The target is the phosphocarrier protein HPr from Chlamydiales.

Target sequence: MKKFSFAVTVTSPQGLHTRPATFIVKLLKGFSSTVTFTFNGETVNAKSVMNILLLAADQNSKIEVTVEGSDADLLKESLIKVFEQGFMERCNGG

Starting nanobody, numbered sequentially along the chain: QVQLQESGGGLVQAGGSLRLSCAASGNPVSKYVHGWYRQAPGKEREFVAAILWFDYALYADSVKGRFTISRDNAKNTVYLQMNSLKPEDTAVYYCASSKGGYWGQGTQVTVSS

Predicted complex (target, then binder):
Amino acid sequence: MKKFSFAVTVTSPQGLHTRPATFIVKLLKGFSSTVTFTFNGETVNAKSVMNILLLAADQNSKIEVTVEGSDADLLKESLIKVFEQGFMERCNGG
Amino acid sequence: QVQLQESGGGLVQAGGSLRLSCAASGNPVSKYVHGWYRQAPGKEREFVAAILWFDYALYADSVKGRFTISRDNAKNTVYLQMNSLKPEDTAVYYCASSKGGYWGQGTQVTVSS
Repeated sequence: MKKFSFAVTVTSPQGLHTRPATFIVKLLKGFSSTVTFTFNGETVNAKSVMNILLLAADQNSKIEVTVEGSDADLLKESLIKVFEQGFMERCNGG
Repeated sequence: QVQLQESGGGLVQAGGSLRLSCAASGNPVSKYVHGWYRQAPGKEREFVAAILWFDYALYADSVKGRFTISRDNAKNTVYLQMNSLKPEDTAVYYCASSKGGYWGQGTQVTVSS
């Protein structure tokens, strides 16, 4: 079991609104690891859309992600890419 | 537990193509996140690509536009199509799964100039 923390930055101009939050939850449900987001002193289970929305993280917010589980490494890389690409629903960053 | 077996590596000239395969056993590839990592001599293992359980693909910036990750649920296999290969792509390629987190033995890809 691996447990570690890393940071991601919200690049979306509208922050972690419903569309990014829904995408994040879809991604995380493919992993068995437990995942929490911490922002402004609040820590939430990241596998809930409502929990992510309650963080009220705006553009440029730094969120601490804590993961624990056997798939934590692949989860970390996947989550980082999603945040870097701005939740690439219709934007080709290329 | 999930077991992963990589294949498809080899020697290829720059500009060429290779297709890597990752055969999974134990669980359907359609239910989990699968990824590819690579490690060049003297370097740390780096992320290459992942495919989410709902068919959304993620890529490292260095391979975006050249590599395509896909899966075949009937064969329970994940693929990495590598086009426009560069010498910098030379590495041992490993697949990984969000179920069990197992790495395979790796497959060597060598790109000559």

All structures and binding outcomes here are computed predictions, with none measured by experiment.

Round 1. What does V33->K do in the binder's CDR1?

Result: It is expected to reduce affinity, so the starting design remains the baseline. V33 rests against target G30, F31 and L74, whereas the lysine variant cannot be placed reliably. A long, charged side chain probably suits this nonpolar patch poorly.

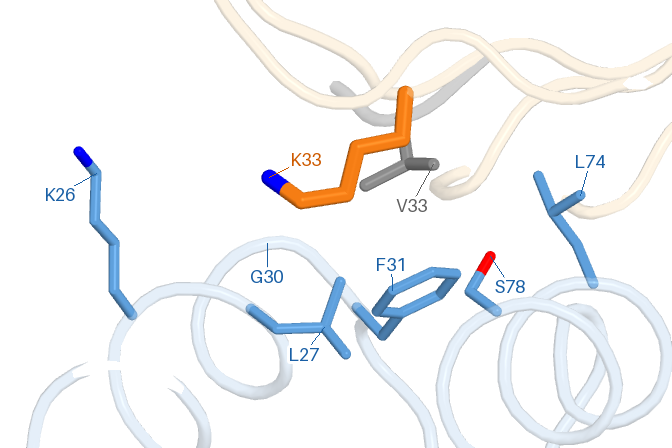
V33->K beside target G30, F31 and L74, with the old side chain gray, the new one orange and target residues blue. These views use one predicted model apiece and draw its polar contacts as dashes; the discussion ignores those that don't recur across predictions.

Round 2. How does S98->R in CDR3 fare?

Result: Affinity is expected to fall, and the change is dropped. S98 hydrogen-bonds to the backbone of target G30 and lies against F31 and D71. Arginine could in principle pair with D71, but no trustworthy pose emerges, perhaps because it is too large.

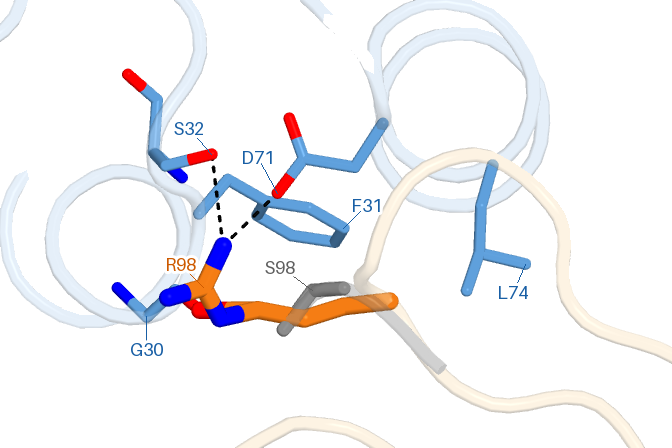
S98->R near target G30, F31 and D71.

Round 3. What follows from G101->S in CDR3?

Result: Predicted affinity stays about level, and the baseline stands. Glycine only grazes target S70, while serine sits against it, and binder Y56 gains a hydrogen bond to target Q85. These additions bring no clear benefit.

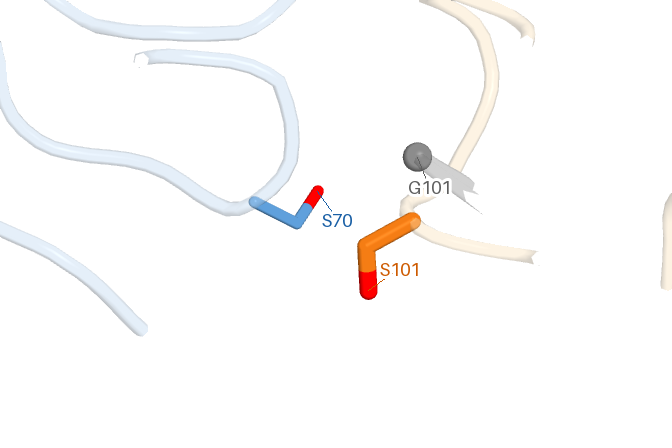
G101->S next to target S70.

Round 4. What happens with L52->A + G100->K, in CDR2 and CDR3?

Result: The pair is expected to leave affinity much the same and is not kept. Alanine gives up most of leucine's contact with target L27. K100 forms a backbone hydrogen bond to target S70, which glycine only brushed, and binder K99 adds backbone bonds to target S32 and S70. Binder W53 reaches target L27 but loses its bond to the K26 backbone. Gains and losses may cancel.

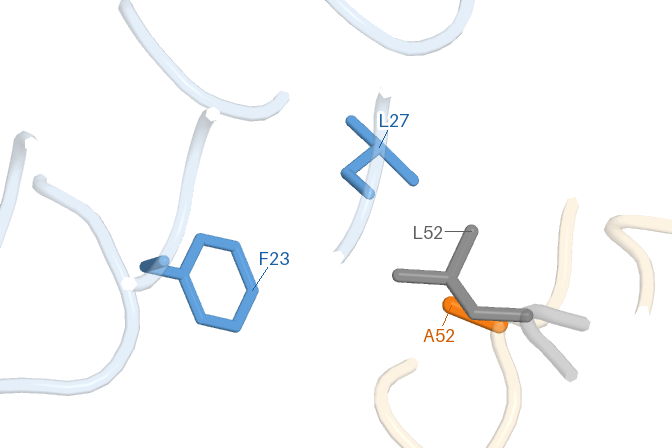
L52->A facing target F23 and L27.

Round 5. What is the effect of L52->M in CDR2?

Result: This change is expected to enhance affinity and enters the baseline. Both side chains lean on target L27, and binder Y37 loses its hydrogen bond to the target's D73 backbone, so the contacts do not explain the gain. Flexible, unbranched methionine may fit the helix surface more easily.

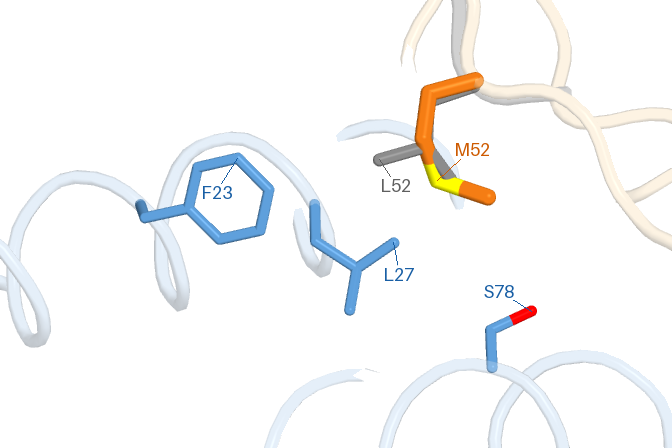
L52->M among target F23, L27 and S78.

Round 6. How does the binder respond to W53->H + G101->D, in CDR2 and CDR3?

Result: Enhanced affinity is expected, and both changes are carried forward. In the baseline, W53 lies against target K26. The smaller histidine hydrogen-bonds to that residue's backbone and contacts L27 and G30, suggesting a closer fit to the helix. Position 101 stays peripheral, skimming target K2 and S70 instead of S70 and D71. Binder Y37 also gains a bond to the target's L74 backbone. This round cannot divide the credit.

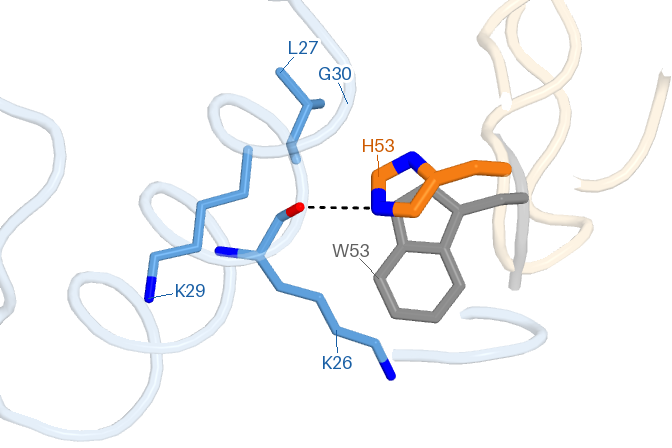
W53->H alongside target K26, L27 and G30.

Round 7. What comes of A50->Y + D101->N, in CDR2 and CDR3?

Result: The pair is expected to reduce affinity sharply and is discarded. A50 lightly touches target L74 and S78, and D101 grazes K2 and S70, but the variant has no dependable pose. Crowding by the tyrosine ring is plausible, though neither change is tested alone.

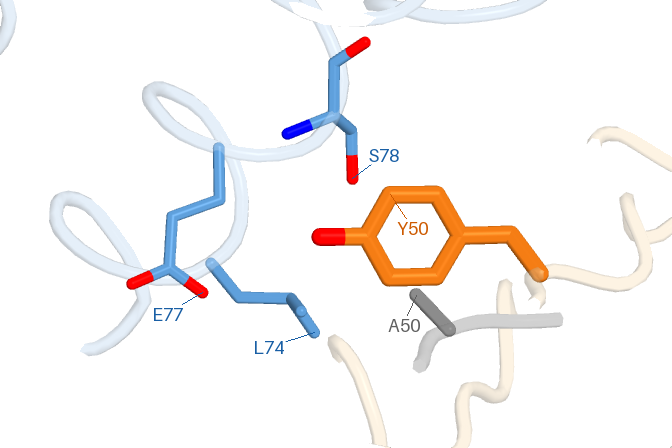
A50->Y opposite target L74, E77 and S78.

Round 8. What does L58->Q do in CDR2?

Result: A large reduction in affinity is expected, so leucine stays. It nestles among target S78, K81 and V82, and with glutamine the binding position becomes uncertain. A polar amide is probably a poor partner for valine and the hydrocarbon stem of lysine.

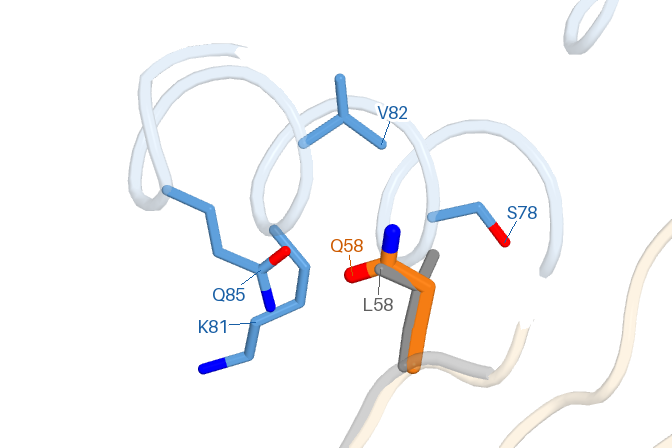
L58->Q, laid onto the earlier design's pose, with target S78, K81 and V82.

Round 9. How does F54->I in CDR2 turn out?

Result: Affinity is expected to drop steeply, and the baseline holds. F54 presses against target F23 and K26, while the isoleucine variant yields no reliable complex. Both residues are hydrophobic, so the size or flat aromatic face of the ring seems to matter.

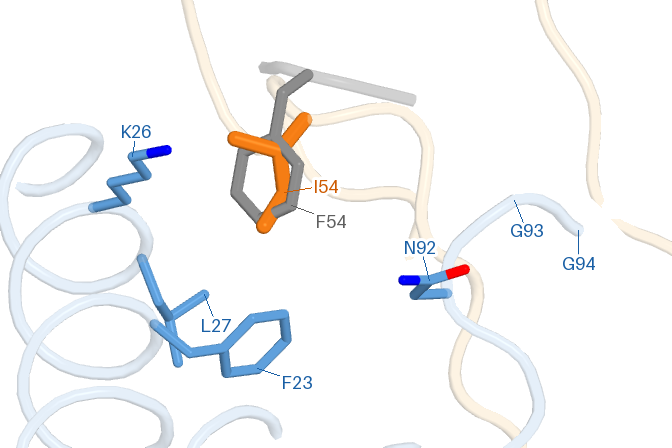
F54->I beside target F23, K26 and L27.

Round 10. What about D55->G in CDR2?

Result: It is expected to enhance affinity and joins the baseline. Neither residue makes lasting contact with the target, but binder M52 now also reaches target S78. The effect is presumably indirect: glycine allows backbone angles that may help the loop settle.

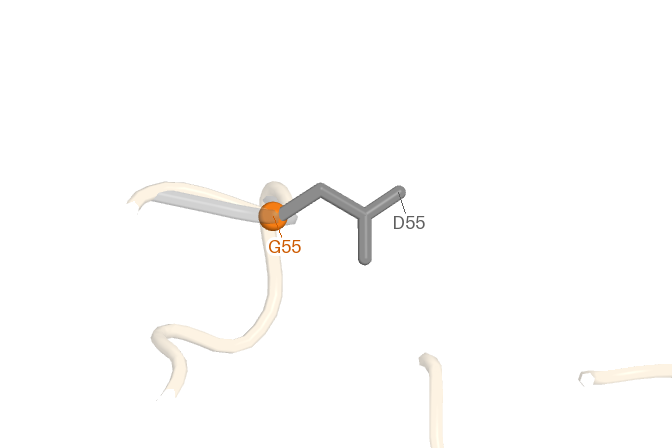
D55->G, with no target residue near enough to draw.

Round 11. What results from H34->W + G100->T, in CDR1 and CDR3?

Result: Reduced affinity is expected, and neither change is retained. Before and after, position 34 only brushes target L74 and position 100 only brushes S70. The added bulk makes no new contact, and the cause of the loss is unclear.

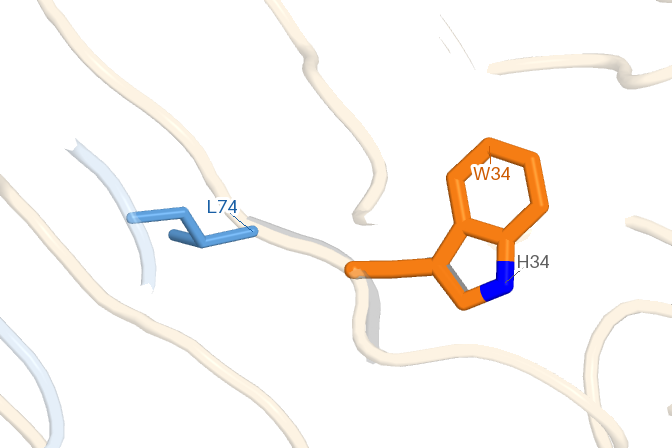
H34->W near target L74.

Round 12. How does P28->I + V33->P in CDR1 fare?

Result: Together they are expected to enhance affinity, giving a new baseline. Position 28 has no stable target contact either way. P33 keeps valine's contacts with target G30 and F31 but gives up L74. Binder M52 gains target F31, and binder S98 trades its hydrogen bond to the target's G30 backbone for one to D71. Moving the proline may reshape the loop, though neither change can be credited alone.

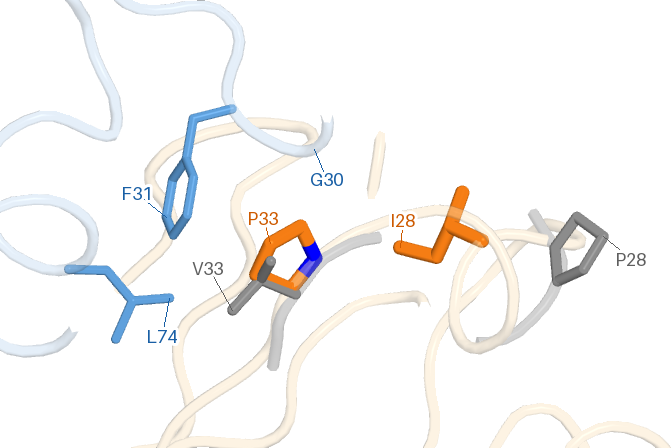
P28->I + V33->P, with target G30, F31 and L74.

Round 13. What is the effect of S30->A in CDR1?

Result: Little change in affinity is expected, and serine stays. Neither side chain engages the target consistently, so the hydroxyl appears dispensable.

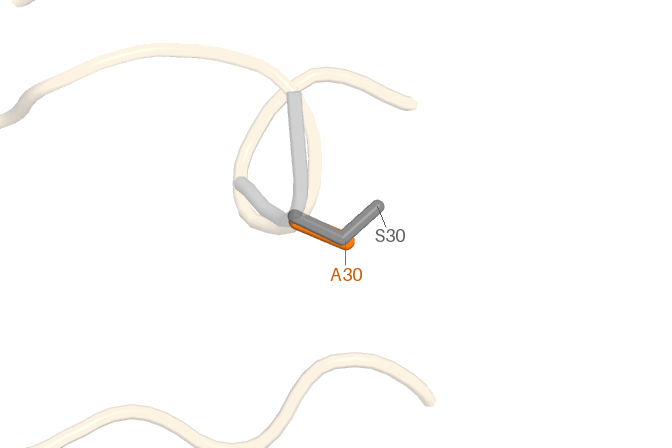
S30->A, with no target residue within drawing range.

Round 14. What happens with V29->I + D101->G, in CDR1 and CDR3?

Result: Expected affinity is essentially unchanged, and the baseline is kept. Position 29 makes no lasting target contact with either residue. D101 by now rests against target S70, which glycine only skims. Losing the aspartate at no evident cost hints that histidine contributes more to the gain in round 6.

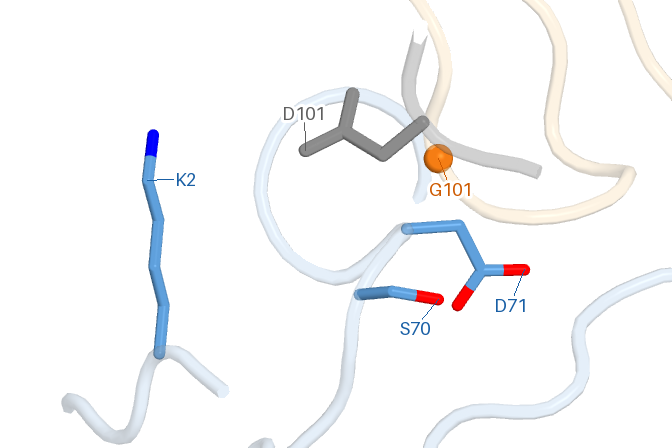
D101->G near target K2, S70 and D71.

Round 15. What follows from S98->I in CDR3?

Result: The change is expected to reduce affinity and is set aside. S98 contacts target F31 and D71 and hydrogen-bonds to the latter. Isoleucine keeps only the contact with D71 and has no hydroxyl to offer its carboxylate. Taken with the arginine result, this suggests a site suited to a small polar residue.

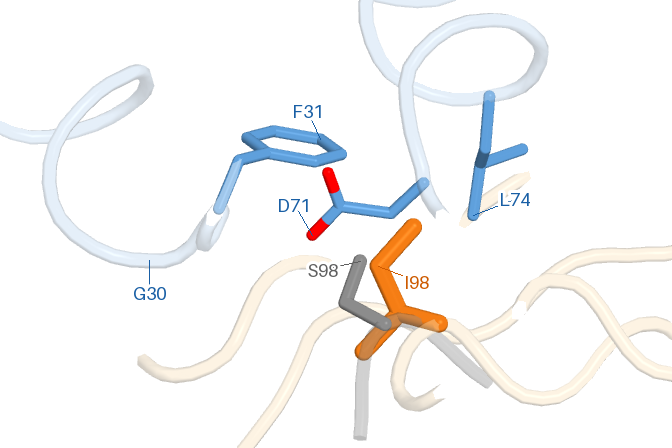
S98->I with target G30, F31 and D71.

Round 16. What does M52->F do in CDR2?

Result: It is expected to reduce affinity greatly, so methionine remains. Phenylalanine meets the same target residues, L27, F31 and S78. However, binder H53 loses target L27 and G30, and binder F47 loses target L74. The rigid ring probably props the surfaces apart.

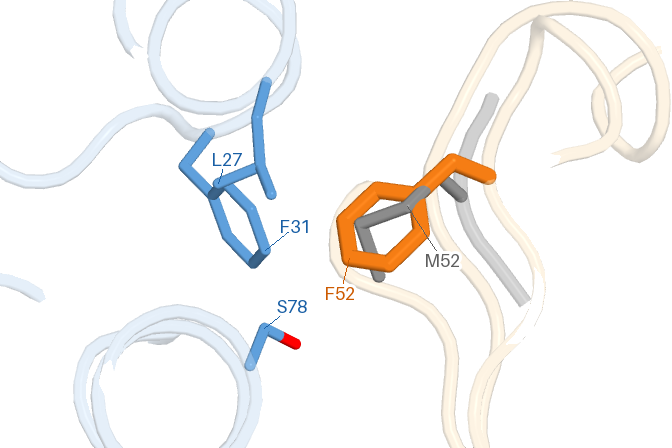
M52->F among target L27, F31 and S78.

Round 17. How does S30->A + K99->Y, in CDR1 and CDR3, turn out?

Result: No real shift in affinity is expected, and the pair is not adopted. Neither position holds a stable target contact before or after. Binder F47 exchanges target L74 for K81, apparently an even trade.

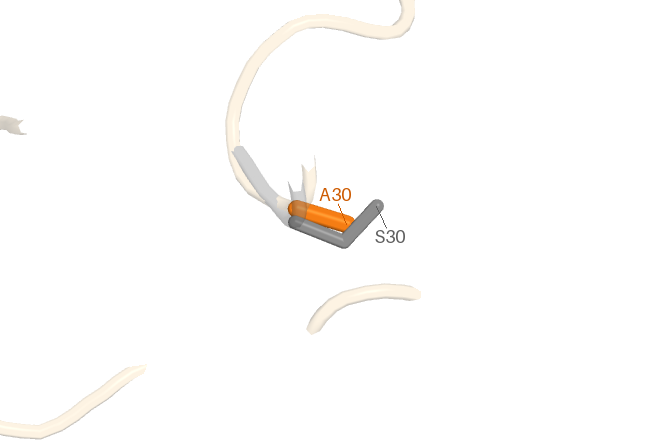
S30->A, shown without target residues because none is close enough.

The best design carries P28->I + V33->P + L52->M + W53->H + D55->G + G101->D. It has a confidently modelled interface and is expected to enhance affinity greatly over the start.

Final sequence: QVQLQESGGGLVQAGGSLRLSCAASGNIVSKYPHGWYRQAPGKEREFVAAIMHFGYALYADSVKGRFTISRDNAKNTVYLQMNSLKPEDTAVYYCASSKGDYWGQGTQVTVSS

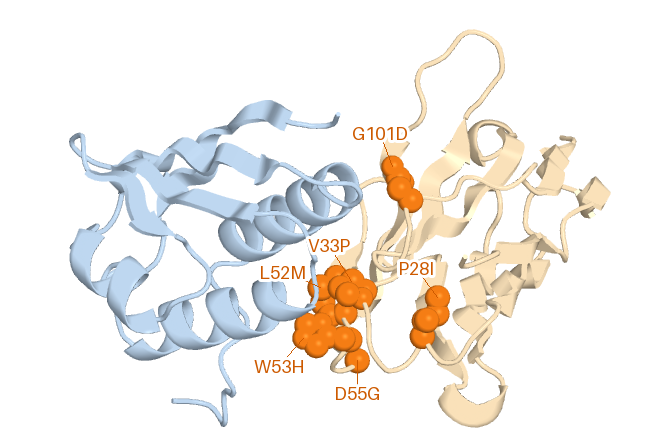
The whole final complex, with the target pale blue, the binder pale orange and side chains that differ from the start as orange spheres.

The predictions favor a binder that covers the target's helical surface around F23, K26, L27, G30, L74, S78 and V82, along with loop residues F31 and D71. CDR2 supplies much of the fit: aromatic F54 against target F23, flexible nonpolar M52 across L27, F31 and S78, and hydrophobic L58 beside V82. Binder H53, bonded to the target's K26 backbone, and compact P33, over G30 and F31, are also favored, though each arrives with a second change. Small, polar S98 suits target D71, and G55 seems to help indirectly.

Binder Y37 and F47 cover target L74, Y56 meets F23 and Q85, and D61 forms a salt bridge with K81 while lying near the like-charged E84. None of these four is varied, so their importance is untested. Binder positions 29, 30, 99 and 101 appear more tolerant.

The predictions disfavor lysine at binder position 33, bulky residues at 98, a polar amide at 58, a ring at 52, loss of the ring at 54 and probably a large side chain at 50.